Researcher: How can an antibody grip a surface where exposed isoleucine and proline side chains lie among acidic, basic and polar groups? The target is putative replication factor A protein 3 from Phlebotominae.

Target sequence: MSDPLRTIVNGASLRINVGKQVSIIVKVDTYDIPGTLLKGITTDDATINVNLSAPLETNLRNRWVEVIGQASRPDTINNAEVIIFPDDGQELDKKSHNMMIQFLSNAPNVYSIR

Starting Fv: VH: QVQLVQSGAEVKKPGESVKVSCKASGYNAEYLTIHWVRQAPGQGLEWMGWIFLKSGKTQYNEKFKGRVTITADKSTSTAYMELSSLRSEDTAVYYCARYEIDYAYWGQGTTVTVSS VL: DIQMTQSPSSLSASVGDRVTITCKASQNIDDYLAWYQQKPGKAPKLLISSASNLASGVPSRFSGSGSGTDFTLTISSLQPEDFATYFCQQYLDSPLTFGQGTKVEIK

Computed backbone of the complex, before any changes:
Amino acid sequence: MSDPLRTIVNGASLRINVGKQVSIIVKVDTYDIPGTLLKGITTDDATINVNLSAPLETNLRNRWVEVIGQASRPDTINNAEVIIFPDDGQELDKKSHNMMIQFLSNAPNVYSIR
Amino acid sequence: QVQLVQSGAEVKKPGESVKVSCKASGYNAEYLTIHWVRQAPGQGLEWMGWIFLKSGKTQYNEKFKGRVTITADKSTSTAYMELSSLRSEDTAVYYCARYEIDYAYWGQGTTVTVSS
Amino acid sequence: DIQMTQSPSSLSASVGDRVTITCKASQNIDDYLAWYQQKPGKAPKLLISSASNLASGVPSRFSGSGSGTDFTLTISSLQPEDFATYFCQQYLDSPLTFGQGTKVEIK
């Protein structure tokens, strides 16, 4: 079984991936009730808006999560789902994550091979 | 710009049901959550429940004990609230609303009067 | 359920007065508090979200403060259009609940 291809981005690279299925790591800032419109802060400190495909089922404020969805605008992801990391006892290494994203952006065929 | 337009006023007898509509216009509605809130004469606001238009998922205030049913028609971007087994204390203005982080959009309200 | 208690239930004030309305939650709601203004026959209008965030288009004479259980709405210089009923609302947890309202009347 293979998953659909998705482009791993941060706040800076999101704007050049509009129209694509993306994966982005954010710290959840806030969301509406019942958690269908979410504001998150990326690993490179950009604010993005996330339109979820379903209401959140648990309180995720101030948690780091992965958001997978369709980039619709330079700061917006639509039809998104949230994936909670299995263990949040480790601090996210934002600098290493951003450097990895920059490397992957310069090697475009890596994501296409499944 | 979001607009929420509700159906007109209703007069009902105890034991009947009422169904109020809330039509969203001026935007792509699939990501909206529509809340229903009522206000009895001279009283405060009471939250009844919400529906997420994309999935049809709902949550209800348990106070109404299954008397409220909230539904949606995605093709017309319309939410409906049905309240059954009406009592005189259900006389109120019924609002639909969309809450956002920096703004809230409210329908104009629908007056429902329950009298014998 | 999280109960919201407003004080006072009503007040009389003159144009130019500083008006303060308080709201107390029955349990910690962090900053998940909104303030609304409602005029007779109209739907409520959002003034403040997240306890202190001024909503779009709302005059700067309105401000909100507090966190946890105790919150305050302040109107620094009351204007004729500010005579209305004001409600607080918690939105941390279901069911969403409102304060009973504070009616601000012209003296």

Modeller: It has to cover the nonpolar patches without stranding polar groups. The structures here are computed, as is every verdict on whether an edit helps, harms or preserves binding. H: and L: mark the antibody's heavy and light chains, each numbered sequentially, and unprefixed residues are the target's. The parent is the best design so far.

Researcher: How does H:E100F compare with the starting design?

Modeller: It outperforms it in predicted affinity and becomes the parent. The glutamate in CDR-H3 only grazes L37, whereas phenylalanine lies against T30, Y31, D32, L37 and K39. The ring probably helps by covering more surface and removing a negative charge near D32.

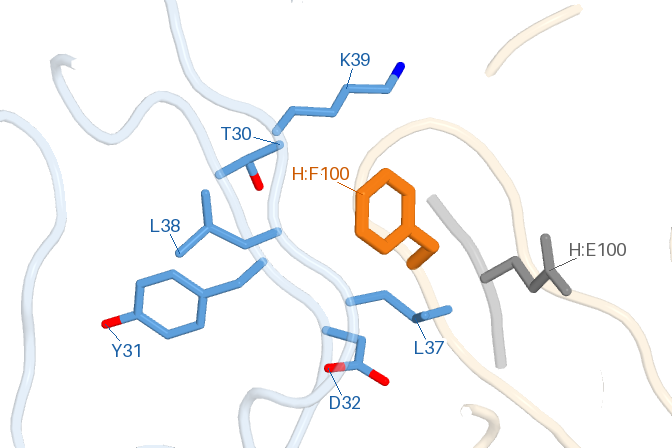
H:E100F beside T30, Y31, D32, L37 and K39, with the old side chain gray, the new one orange and target residues blue. The close-ups each come from a single predicted structure, whose polar contacts are dashed; the text follows the consensus of the predictions, so the two can differ.

Researcher: Is H:T33I worth synthesizing for tighter binding?

Modeller: Very likely: the predicted gain is large, and it carries forward. Threonine in CDR-H1 touches P34 and hydrogen-bonds to T36. Isoleucine gives up that bond but contacts I33, P34 and T36, while H:Y99 gains a backbone hydrogen bond with I33. This loop seems to reward nonpolar coverage.

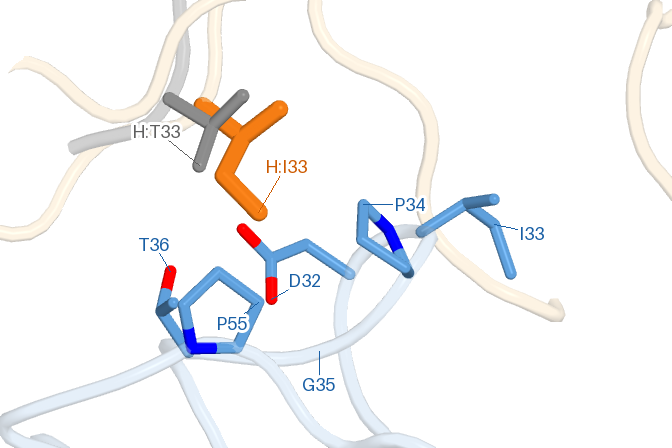
H:T33I with I33, P34, T36 and P55.

Researcher: Would swapping the parent for H:I101N/L:D31I/L:Y32E/L:Y91L improve our hit?

Modeller: Yes, it is a predicted improvement and the new parent. H:N101 adds hydrogen bonds to the backbone of D29 and Y31. In CDR-L1, the salt bridge to R61 passes from L:D31 to L:E32, which also hydrogen-bonds to Y31 and N59, while L:I31 rests against R61. L:L91 keeps the contact with I33. The richer polar network may help, but no edit can be credited alone.

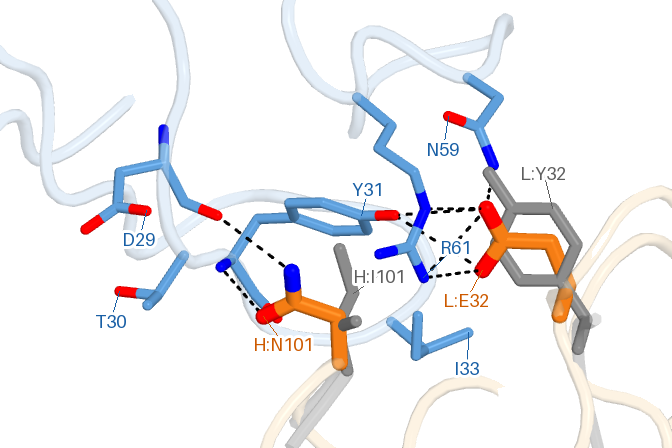
H:I101N and L:Y32E with D29, Y31, N59 and R61.

Researcher: Can H:Y31V/H:K54W/H:N101V/L:I31E be regarded as beneficial?

Modeller: No, it is predicted to be strongly detrimental. H:V31 lacks the tyrosine's reach to L52, N78 and N79, and H:W54 loses lysine's hydrogen bond to N79 without finding a steady partner. H:V101 cannot make side-chain hydrogen bonds, and L:E31 hardly meets R61. Any of these losses could contribute.

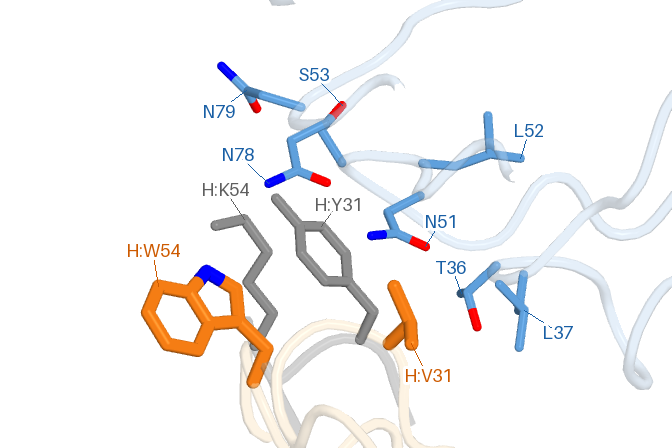
H:Y31V and H:K54W with L52, N78 and N79.

Researcher: Is binding stronger or weaker with L:L91F?

Modeller: Neither; it is predicted to be about equal, so the parent stays. Both side chains cover I33 from CDR-L3, suggesting that a ring adds little here.

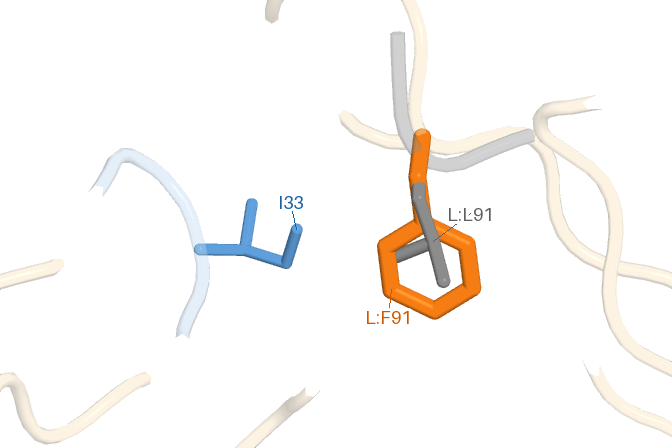
L:L91F next to I33.

Researcher: How does H:I33H compare with the parent?

Modeller: Its predicted affinity falls far short. Histidine hydrogen-bonds to D32 and T36 but loses P55, and nearby H:Y31 loses contact with L37 and L52. A polar ring apparently fits this spot poorly despite its new bonds.

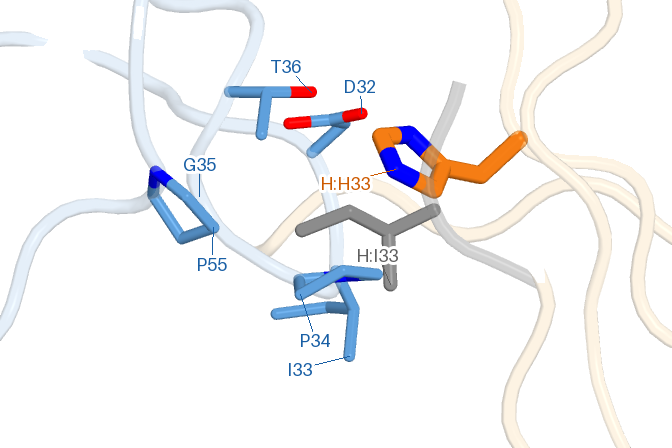
H:I33H with D32, P34, T36 and P55.

Researcher: Is H:I33T/H:F52Y/H:Y99F/H:N101E worth making?

Modeller: No, it is expected to bind much worse. H:T33 retains only P34, and H:E101 trades asparagine's bonds to the target backbone for one to T30. H:Y52 adds a hydrogen bond to the L52 backbone, and H:F99 preserves the contacts with I33. Reverting to threonine is a plausible cause, given the earlier single edit, though it is not isolated here.

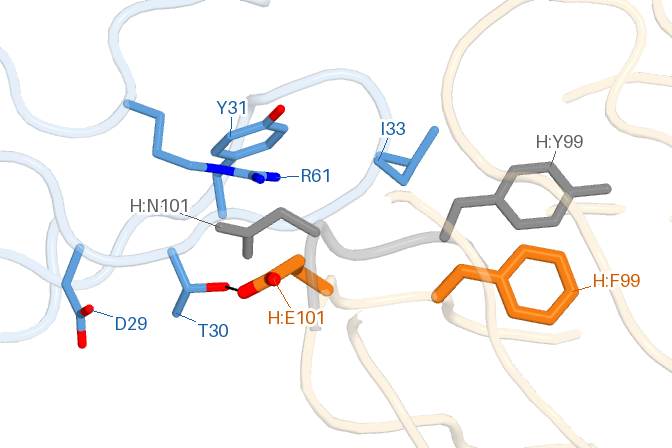
H:N101E and H:Y99F with D29, T30, Y31 and I33.

Researcher: Would switching to H:I33V be an improvement?

Modeller: No, it is a lateral change in the predictions. Valine loses P55 but still covers P34 and T36, so a smaller branched hydrocarbon seems sufficient. A new salt bridge between H:K57 and E57 may also compensate.

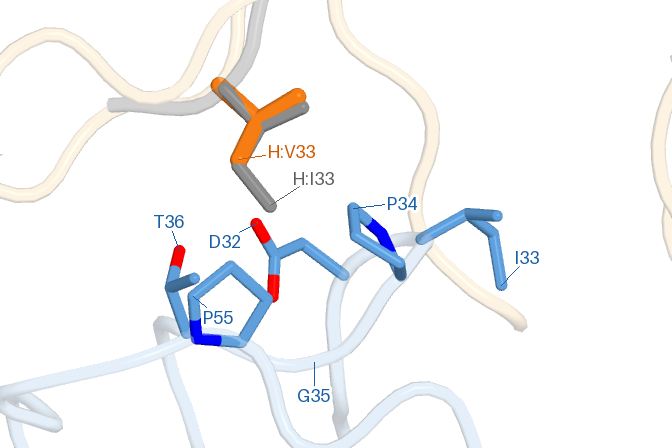
H:I33V with P34, T36 and P55.

Researcher: Does H:D102E benefit engagement?

Modeller: No, it is predicted to be inconsequential. Aspartate in CDR-H3 rests on T30, while the longer glutamate only brushes T30 and R61. H:Y103 picks up contact with T30, perhaps offsetting the loss.

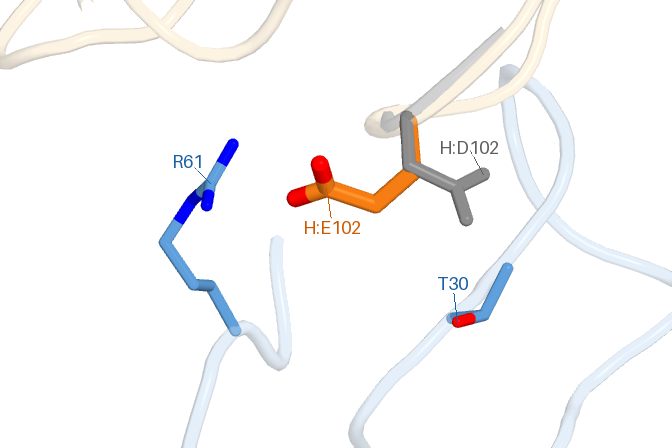
H:D102E near T30 and R61.

Researcher: Stronger or weaker with L:L92I?

Modeller: About equal in the model. Leucine in CDR-L3 scarcely reaches N59 and isoleucine has no lasting contact, so little seems to be at stake.

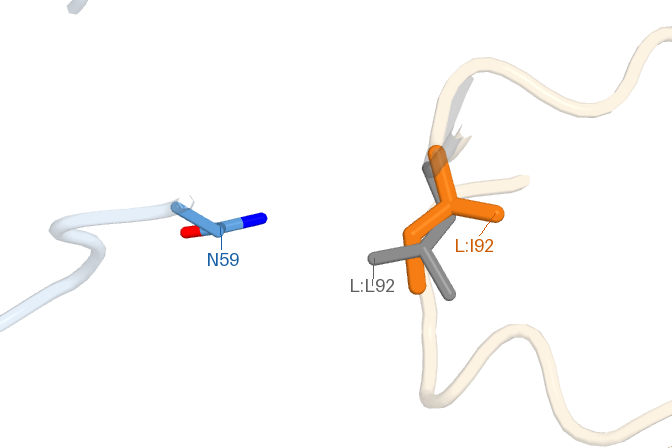
L:L92I near N59.

Researcher: How does H:F100Y measure up against the parent?

Modeller: It matches it closely in predicted affinity. Both rings lie against Y31, D32 and L37, and the added hydroxyl finds no hydrogen-bond partner on the target.

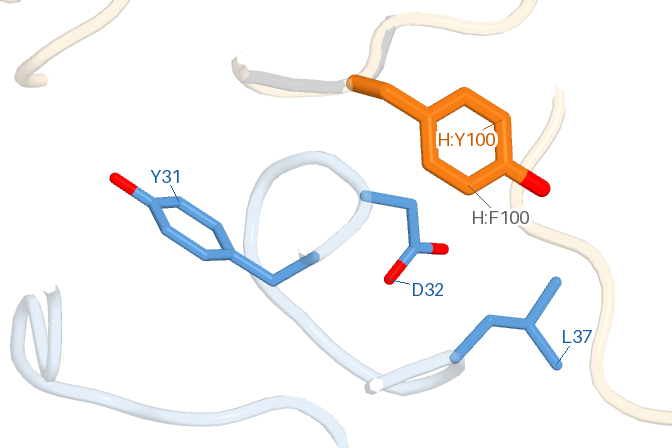
H:F100Y with Y31, D32 and L37.

Researcher: Would H:I33D be worth synthesizing?

Modeller: No, predicted binding is far worse. The complex cannot be modelled reliably, so its contacts are unknown. Putting a carboxylate where isoleucine meets P34, T36 and P55, near acidic D32, would plausibly be costly.

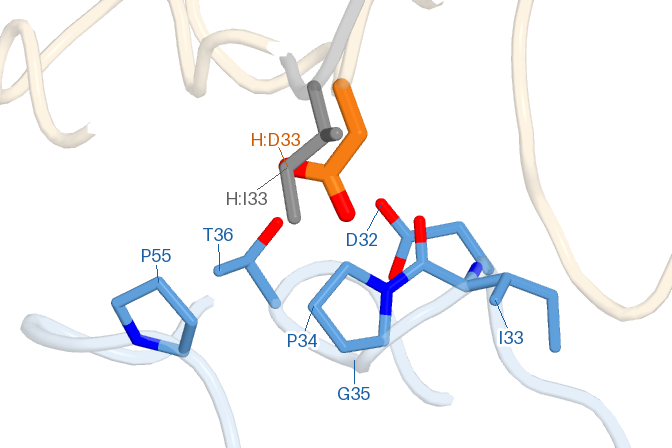
H:I33D laid onto the parent's pose, with D32, P34, T36 and P55.

Researcher: Would adopting H:N101T improve our hit?

Modeller: No, the predictions make it a sideways move. Threonine loses the bond to D29 but keeps those to the Y31 backbone and touches R61. The D29 bond therefore looks dispensable.

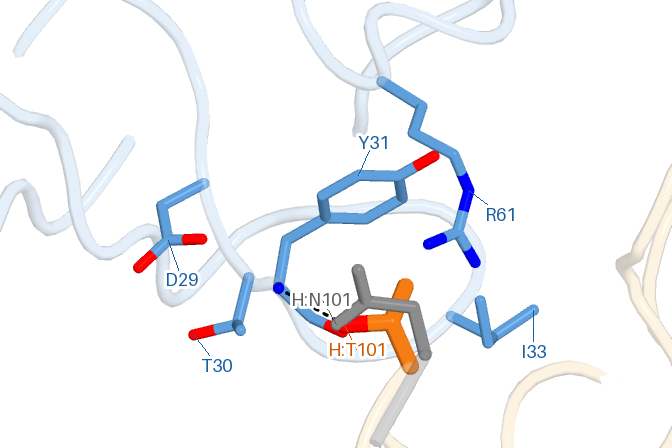
H:N101T with D29, Y31 and R61.

Researcher: Is H:F52I beneficial?

Modeller: No, it is markedly detrimental to computed binding. Phenylalanine in CDR-H2 spans T36, S53 and P55. Isoleucine misses S53, and both H:W50 and H:K57 lose P55. The flat ring may support packing around that proline in a way that a branched chain cannot.

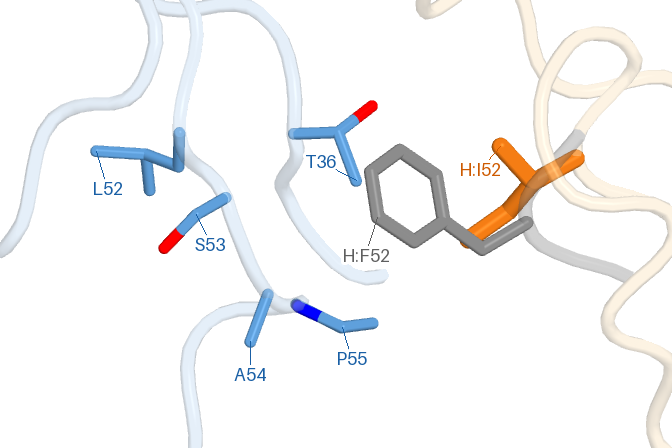
H:F52I with T36, S53 and P55.

Researcher: Stronger or weaker with H:L32I?

Modeller: Neither, by prediction. This CDR-H1 leucine just grazes L37, and isoleucine just grazes T36 and L37, so the position appears peripheral.

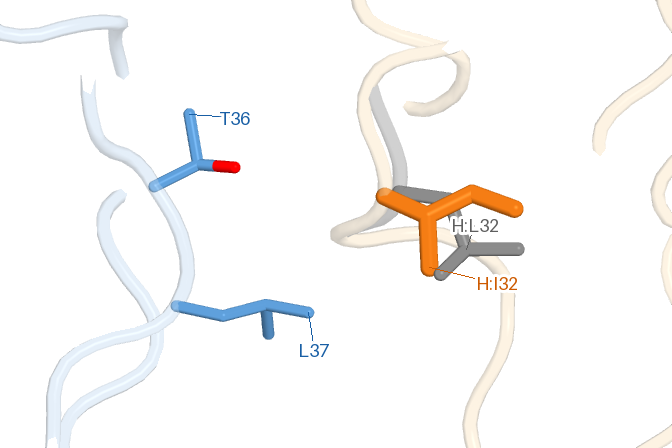
H:L32I near T36 and L37.

Researcher: How does H:F52I/H:Y99L/H:F100R/H:N101M compare with the parent?

Modeller: It falls well short in predicted affinity. H:R100 gains a salt bridge to D32 and hydrogen bonds to T30 and the L37 backbone. However, H:I52 touches only P55, H:L99 keeps just its backbone bond with I33, H:M101 lacks asparagine's side-chain bonds, and H:Y31 loses its bonds to N79. H:F52I is damaging alone in the predictions, so arginine's own effect remains unclear.

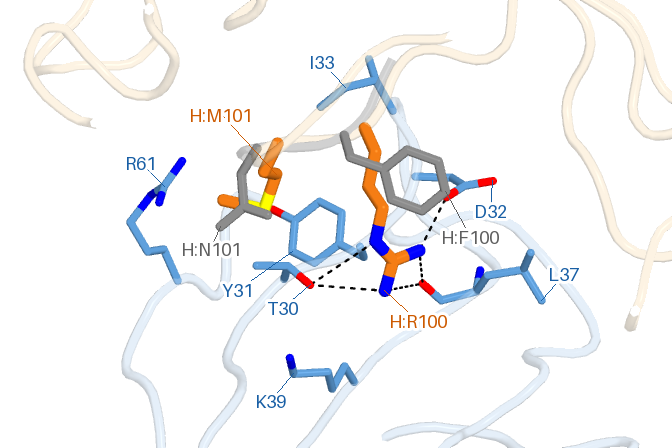
H:F100R and H:N101M with T30, Y31, D32, L37 and R61.

Researcher: Which design is best overall?

Modeller: The one carrying H:T33I/H:E100F/H:I101N/L:D31I/L:Y32E/L:Y91L. It is predicted to bind far better than the start, and its interface is modelled with confidence.

Final sequence: VH: QVQLVQSGAEVKKPGESVKVSCKASGYNAEYLIIHWVRQAPGQGLEWMGWIFLKSGKTQYNEKFKGRVTITADKSTSTAYMELSSLRSEDTAVYYCARYFNDYAYWGQGTTVTVSS VL: DIQMTQSPSSLSASVGDRVTITCKASQNIDIELAWYQQKPGKAPKLLISSASNLASGVPSRFSGSGSGTDFTLTISSLQPEDFATYFCQQLLDSPLTFGQGTKVEIK

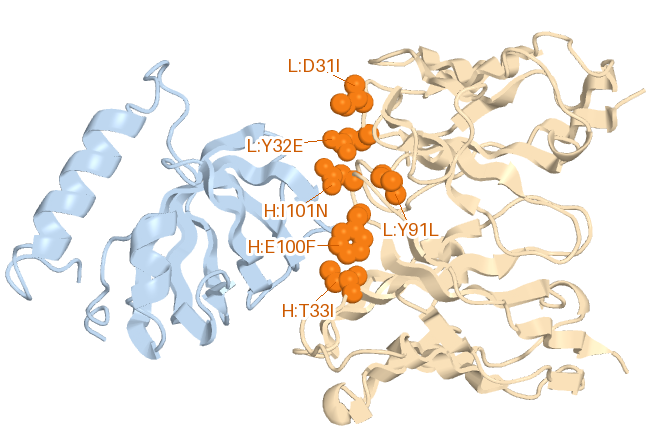
The whole final complex, with the target pale blue, the binder pale orange and side chains that differ from the start as orange spheres.

Researcher: What does this target want from a binder?

Modeller: The predictions favor nonpolar cover over I33, P34, T36 and P55: isoleucine or valine at H:33 and phenylalanine at H:52, supported by H:W50 and by leucine or phenylalanine at L:91. At H:100, they favor phenylalanine or tyrosine against Y31, D32 and L37.

Around that core, the favored design pairs H:Y99 and H:101 with the target backbone, with asparagine or threonine at H:101. H:Y31 and H:K54 bond to N79, and L:E32 pairs with R61, though none of these three is tested alone.

The predictions argue against polar or charged side chains at H:33, isoleucine at H:52 and glutamate at H:100. Conservative edits at H:32, H:102 and L:92 offer little, and new hydrogen bonds or salt bridges do not rescue the variants that lose core packing.